# Substitutions in a nanobody directed at a Duganella ACT domain-containing protein

The starting design was a 117-residue nanobody (VHH) for which no reliable bound position was predicted. Its target was an ACT domain-containing protein from Duganella, possibly represented here by a single domain. All structures and binding outcomes were computed, and experiments might show otherwise.

Target sequence: MKPTEKSYRFCLEPDAPIATLEQVLAIVRRLDLDLQALRTTATPGGVEVLLRLASMEPEPLTLCRMRLHNLVGVLPIRESQV

Starting nanobody: QVQLAESGGGLVQPGGSLRLSCSASGGTDDIYLMGWYRQAPGKQRELVASILISPSGSTNYADSVKGRFTISRDNVEKRVYLEMNNLKPEDTAVYYCNARAVGTEYWGQGTQVTVSS

Co-folded model of the target and the binder:
């Protein structure tokens, strides 16, 4: 049995990117997801994030996407399978 | 494929005004930032102004244009405007529309702005 991996790419608005990133990581922690990679890059429009997560079950990844989408300060998310 | 179409450049005397327009078409749903860069001959391309495509609509301006230039957007279409007032010879450059999605930038072909007596 292999874990499922997902890659999420999105931008954090520049007003409070660290506070927003804390909320992102809290979601990851509460869903007990396995953090494979986190990369941030400063841009003129905010902070771009690459977030790679793994789970033995698909449901926590689906919940994570939904909760990230609902965060204030998280701009549209591009998802891909790893 | 996103395509950017610019208009509004030209020749103007110092102290004059111009309005640039840029429209984005194609797969534009994940564009989060639009704006304008400029490049004078022999110089590097520099940010002029940008605006978030989000409810906040936050703007950013180069120090050299603050108080003279205004960026705005049309909420119905993916279109941004740059109102340029009190133009100076140092504003002479090719102005490029730019749009950003995560990991991808799109550029217009540029429109010449020339400020000369």
């Amino acid at each position: 049995m292999k874990p499922t991996e997902k890659s999420y790419r999105f931008c954090l608005e520049p007003d409070a990117p660290i506070a927003t990133l804390e909320q992102v990581l809290a979601i990851v922690r509460r869903l007990d997801l396995d953090l494979q990679a986190l990369r941030t890059t400063a841009t003129p429009g905010g902070v771009e994030v690459l977030l790679r997560l793994a789970s033995m079950e698909p449901e926590p990844l689906t919940l994570c996407r939904m909760r990230l989408h609902n965060l204030v300060g998280v701009l549209p998310i591009r998802e891909s399978q790893v | 494929q996103v395509q950017l179409a610019e208009s509004g450049g030209g020749l103007v005397q110092p102290g004059g005004s111009l309005r640039l327009s840029c429209s984005a078409s194609g797969g534009t749903d994940d564009i989060y930032l639009m704006g304008w860069y400029r490049q004078a001959p022999g110089k590097q391309r520099e940010l002029v102004a940008s605006i978030l495509i989000s409810p906040s609509g936050s703007t950013n301006y180069a120090d050299s244009v603050k108080g003279r230039f205004t960026i705005s957007r049309d909420n119905v279409e993916k279109r941004v405007y740059l109102e340029m007032n009190n133009l100076k010879p140092e504003d002479t450059a090719v102005y490029y529309c730019n749009a950003r999605a995560v990991g991808t930038e799109y550029w217009g072909q540029g429109t010449q702005v020339t400020v000369s007596s």

Residues were numbered sequentially along each chain, not by an antibody scheme. Each variant was built on, and compared with, the best design so far, called the reference.

## Tryptophan in place of Val102

With tryptophan in place of Val102, in CDR3, predicted binding improved. The nanobody now had a defined position, with Trp102 lying against target strand residues Arg9, Phe10, Glu48, Val49 and Leu50 and hydrogen-bonding to the Val49 backbone. The broad indole ring probably supplied an anchor. This variant became the reference.

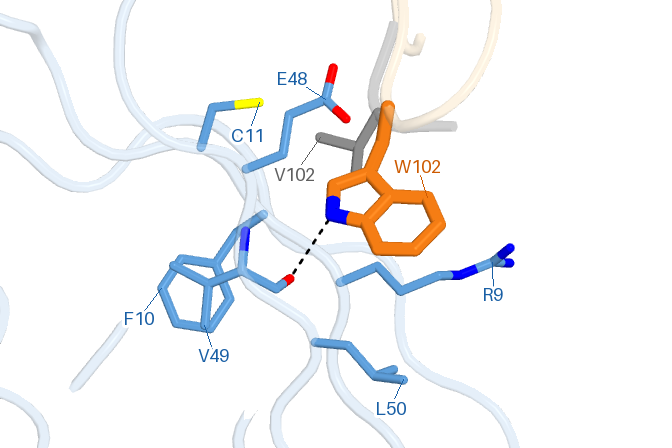
Tryptophan in place of Val102 near target Arg9, Phe10 and Glu48 to Leu50, with the old side chain gray, the new one orange and the target's residues blue. Dashes in these pictures mark polar contacts in a single prediction; the discussion ignores those that don't recur across predictions.

## Methionine in place of Leu52

Much weaker binding was computed for methionine in place of Leu52, in CDR2. Leucine had rested against target loop residues Glu13 and Gly45, whereas the variant had no dependable placement. A longer, more flexible side chain may have fitted these loops poorly.

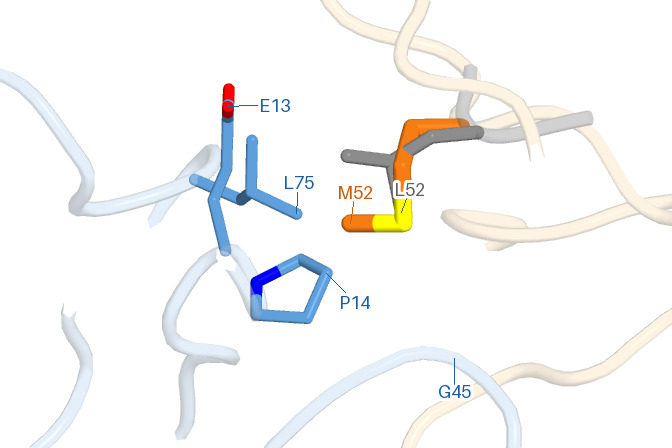
Methionine in place of Leu52, with target Glu13, Pro14, Gly45 and Leu75.

## Glutamate in place of Ala101

The complex with glutamate in place of Ala101, in CDR3, was predicted to be tighter than the reference. Both residues only grazed target Glu48, and binder Tyr32 lost its packing against target Gly45, so the contacts did not explain the gain. Glu101 was carried forward.

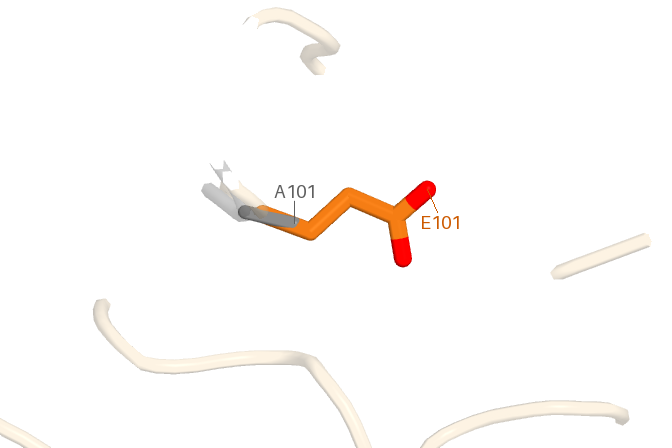
Glutamate in place of Ala101, with no target residue close enough to be drawn.

## Phenylalanine in place of Leu52

With phenylalanine in place of Leu52, predicted binding fell sharply. Leucine's fit against target Glu13 and Gly45 gave way to an uncertain binding arrangement, suggesting that the rigid ring was too bulky here.

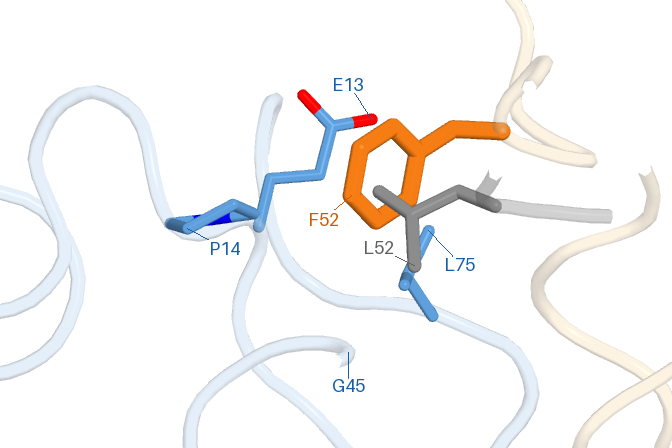
Phenylalanine in place of Leu52, with target Glu13, Pro14, Gly45 and Leu75.

## Tyrosine in place of Gly103

Tyrosine in place of Gly103, in CDR3, gave far weaker computed binding. The glycine backbone had hydrogen-bonded to target Glu48, but the variant could not be placed reliably. The ring may have crowded the target strand, or the loop may have needed glycine's flexibility.

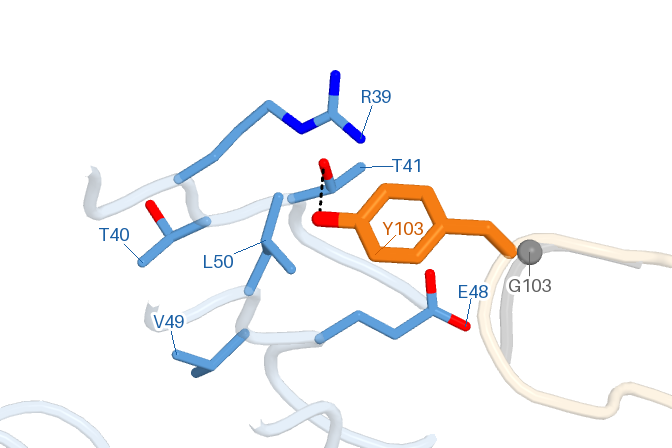
Tyrosine in place of Gly103, with target Arg39 to Thr41 and Glu48 to Leu50.

## Isoleucine in place of Leu52

The complex with isoleucine in place of Leu52 was predicted to be about as tight as the reference. Isoleucine kept the contact with target Glu13 and exchanged Gly45 for Pro14 and Leu75. Considered with methionine and phenylalanine, this suggested a preference for compact, branched aliphatic side chains. Leu52 was retained.

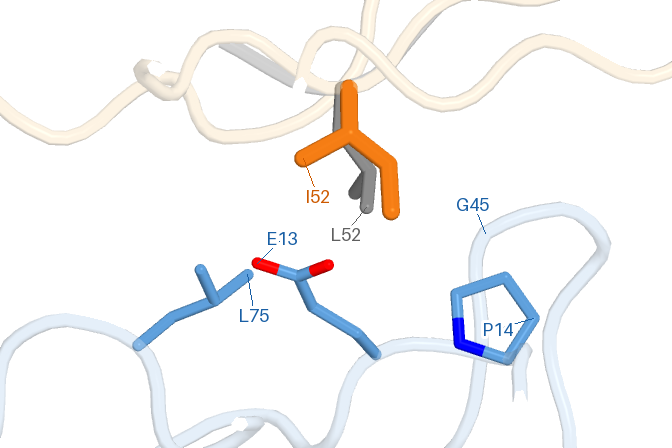
Isoleucine in place of Leu52, with target Glu13, Pro14, Gly45 and Leu75.

## Arginine in place of Ser56 and leucine in place of Ser58

With arginine in place of Ser56 and leucine in place of Ser58, both in CDR2, modelled binding improved. Ser56 had hydrogen-bonded to target Glu13, while arginine packed against it and formed salt bridges with Glu13 and Asp15. Ser58 had only brushed target Glu13, while leucine lay against Pro14 and Asp15. Charge pairing and added packing could both have contributed, and the pair entered the reference.

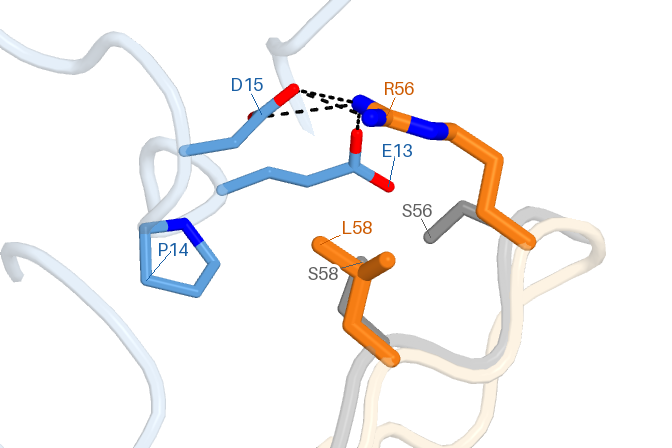
Arginine in place of Ser56 and leucine in place of Ser58, with target Glu13, Pro14 and Asp15.

## Histidine in place of Tyr32 and leucine in place of Arg100

Much weaker binding was computed for histidine in place of Tyr32 (CDR1) together with leucine in place of Arg100 (CDR3). Tyr32 had packed against target Cys11, Glu48 and Leu75 and hydrogen-bonded to Thr43 and Glu48. Arg100 had contacted target Thr43 and formed a salt bridge with Glu48. The variant lacked a settled position, plausibly because this polar network was disrupted, although neither substitution could be singled out.

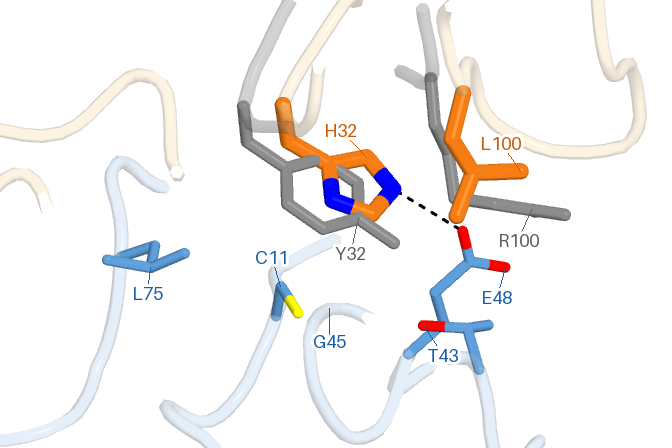
Histidine in place of Tyr32 and leucine in place of Arg100, with target Cys11, Thr43, Glu48 and Leu75.

## Valine in place of Trp102

The complex with valine in place of Trp102 was predicted to be looser than the reference. Valine still touched target Arg9, Phe10 and Glu48 but lost Val49, Leu50 and the backbone hydrogen bond. Binder Leu58 also lost contact with target Asp15. A new salt bridge from binder Glu101 to target Arg78 apparently did not compensate, and Trp102 stayed.

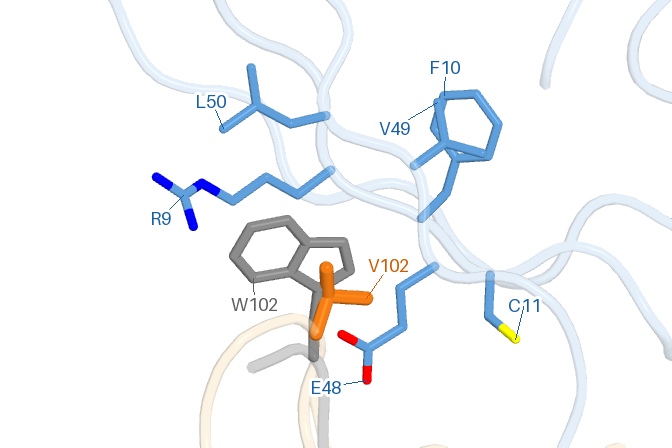
Valine in place of Trp102, with target Arg9 to Cys11 and Glu48 to Leu50.

## Threonine in place of Ser54

With threonine in place of Ser54, in CDR2, predicted binding stayed about where it was. Serine had made marginal contact with target Glu13 and Leu75. Threonine packed against Leu75, presumably through its extra methyl group, without clear benefit, so Ser54 was kept.

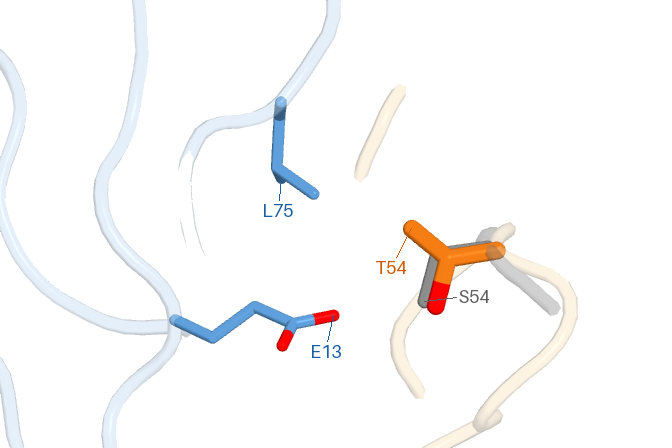
Threonine in place of Ser54, with target Glu13 and Leu75.

## Asparagine in place of Arg56

Weaker binding was computed for asparagine in place of Arg56. Arginine's packing against target Glu13 and its salt bridges with Glu13 and Asp15 were reduced to a hydrogen bond with Glu13. This acidic loop appeared to favor a long, positively charged partner.

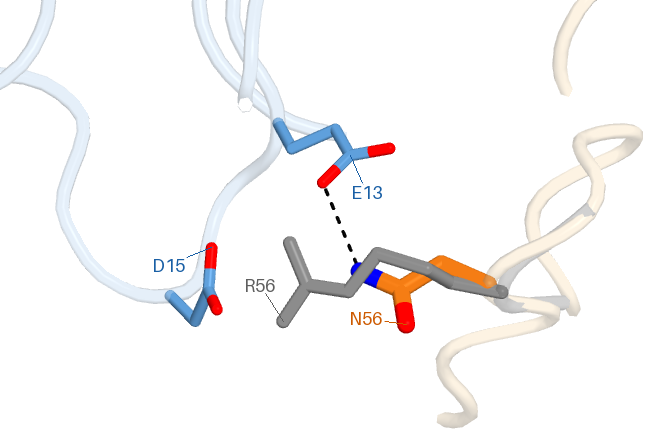
Asparagine in place of Arg56, with target Glu13 and Asp15.

## Tryptophan in place of Tyr32

The complex with tryptophan in place of Tyr32 was modelled as looser than the reference. Tryptophan kept the packing against target Cys11, Glu48 and Leu75 and extended it to Thr43, Gly45 and Gly46, but lost the hydrogen bonds to Thr43 and Glu48. These bonds, probably made by the tyrosine hydroxyl, seemed to matter more than added surface.

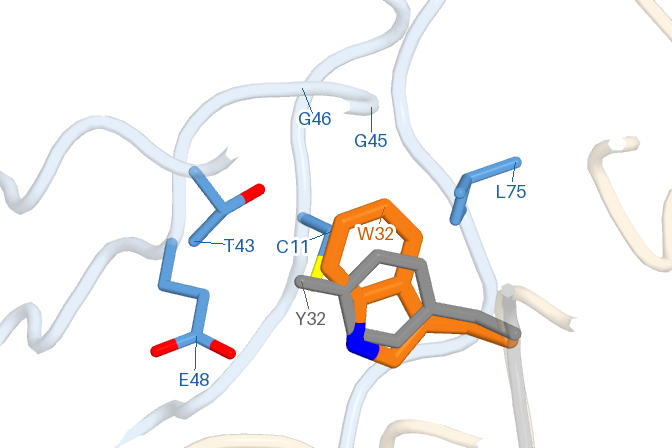
Tryptophan in place of Tyr32, with target Cys11, Thr43, Gly45, Gly46, Glu48 and Leu75.

## Phenylalanine in place of Leu33

With phenylalanine in place of Leu33, in CDR1, predicted binding improved. Both side chains lay against target Pro44 and Gly45, and binder Arg56 lost its packing against target Glu13. The contacts thus gave no clear explanation, although a flat ring may cover a proline-glycine loop better. This variant became the reference.

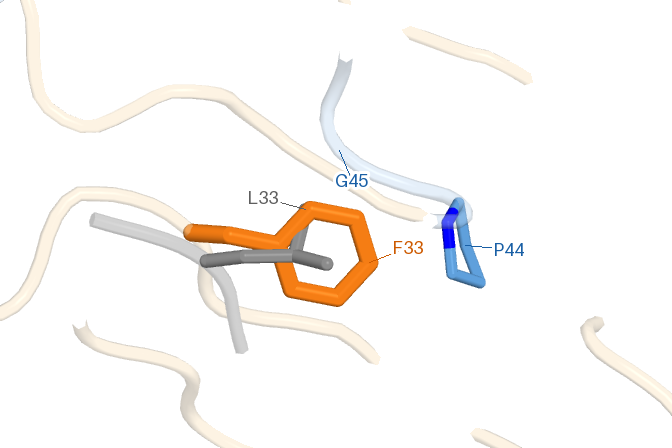
Phenylalanine in place of Leu33, with target Pro44 and Gly45.

## Aspartate in place of Trp102

Aspartate in place of Trp102 gave far weaker computed binding. Tryptophan's packing across the target strands and its hydrogen bond to Val49 gave way to an unresolved placement. Aspartate probably both removed the anchor and brought a negative charge near target Glu48.

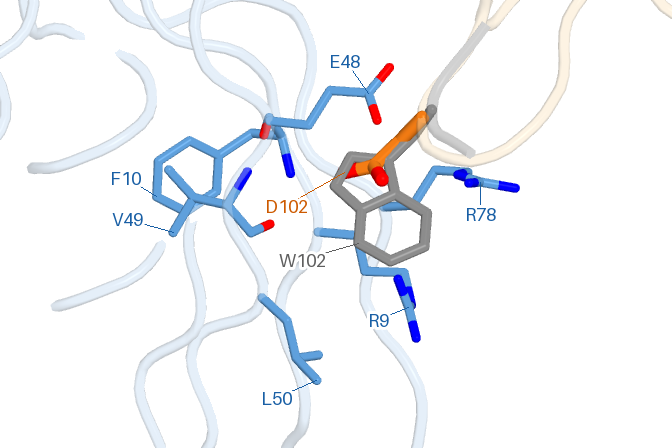
Aspartate in place of Trp102, with target Arg9, Phe10, Glu48 to Leu50 and Arg78.

## Glycine in place of Arg56

The complex with glycine in place of Arg56 was predicted to be looser than the reference. Arginine had paired with target Glu13 and Asp15 and touched Val72, whereas glycine made no persistent contact. Binder Leu52 also lost target Pro14, binder Leu58 lost target Asp15, and binder Ser54 lost a hydrogen bond to target Glu13. Arg56 may therefore have helped hold CDR2 against this loop.

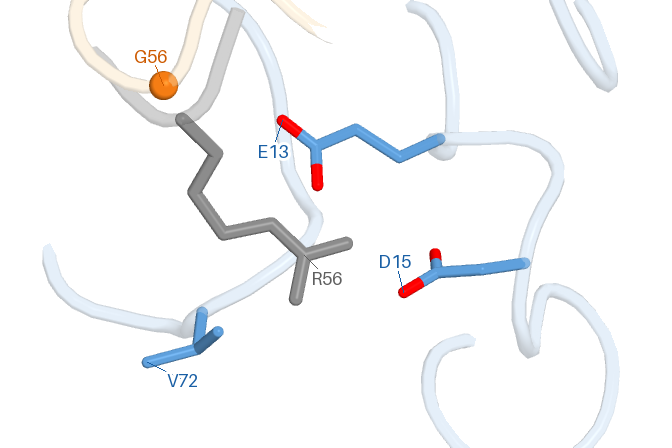
Glycine in place of Arg56, with target Glu13, Asp15 and Val72.

## Valine in place of Trp102

With valine in place of Trp102, this time in the reference carrying Phe33, predicted binding again worsened. Valine retained target Arg9, Phe10 and Glu48 but lost the packing against Val49 and Leu50 and the backbone hydrogen bond, consistent with a need for tryptophan's reach.

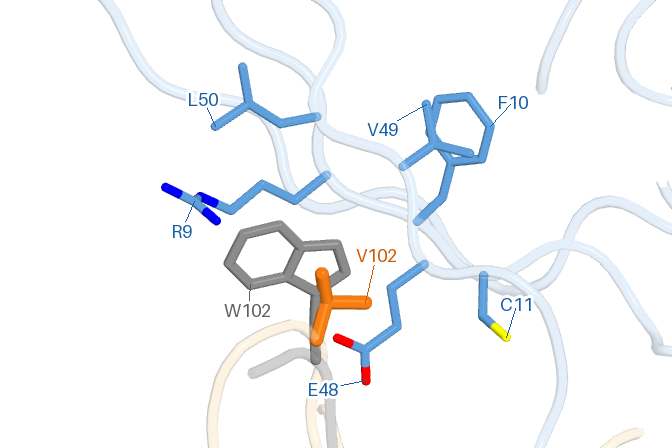
Valine in place of Trp102, with target Arg9 to Cys11 and Glu48 to Leu50.

## The final design and the target's preferences

The best design carried Phe33, Arg56, Leu58, Glu101 and Trp102. It was predicted to bind far better than the start, with moderate confidence in the modelled interface.

Final nanobody: QVQLAESGGGLVQPGGSLRLSCSASGGTDDIYFMGWYRQAPGKQRELVASILISPRGLTNYADSVKGRFTISRDNVEKRVYLEMNNLKPEDTAVYYCNAREWGTEYWGQGTQVTVSS

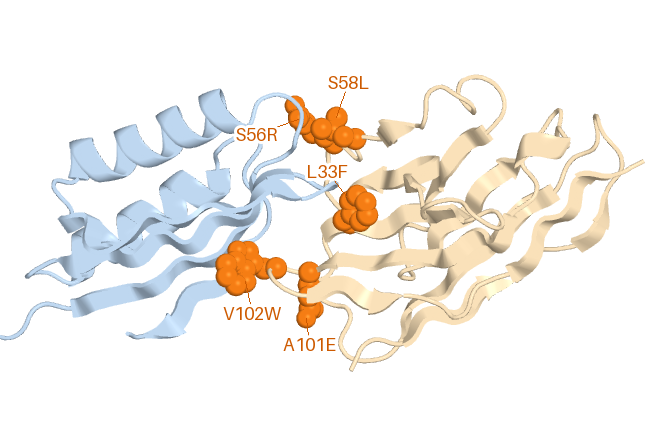
The whole final complex, with the target pale blue, the binder pale orange and the side chains that differ from the start shown as orange spheres.

On the target strands, the predictions favored tryptophan at binder position 102, spanning Arg9, Phe10 and Glu48 to Leu50 and hydrogen-bonding to the Val49 backbone. Target Glu48 was held by hydrogen bonds from binder Tyr32 and the Gly103 backbone, and by a salt bridge from binder Arg100. Binder Asp30 paired with target Arg78, although it was never varied, and Glu101 was favored for unclear reasons.

On the target loops, the predictions favored an aromatic ring at binder position 33 over Pro44 and Gly45, and arginine at 56 facing Glu13 and Asp15. Leucine at 58 also lay against this acidic loop but was not tested alone. Binder position 52 accepted leucine or isoleucine, and position 54 serine or threonine.

The predictions argued against small or acidic residues at 102, a bulky ring at 103, methionine or phenylalanine at 52, short neutral residues at 56, and giving up the hydrogen bonds of Tyr32 for a larger ring.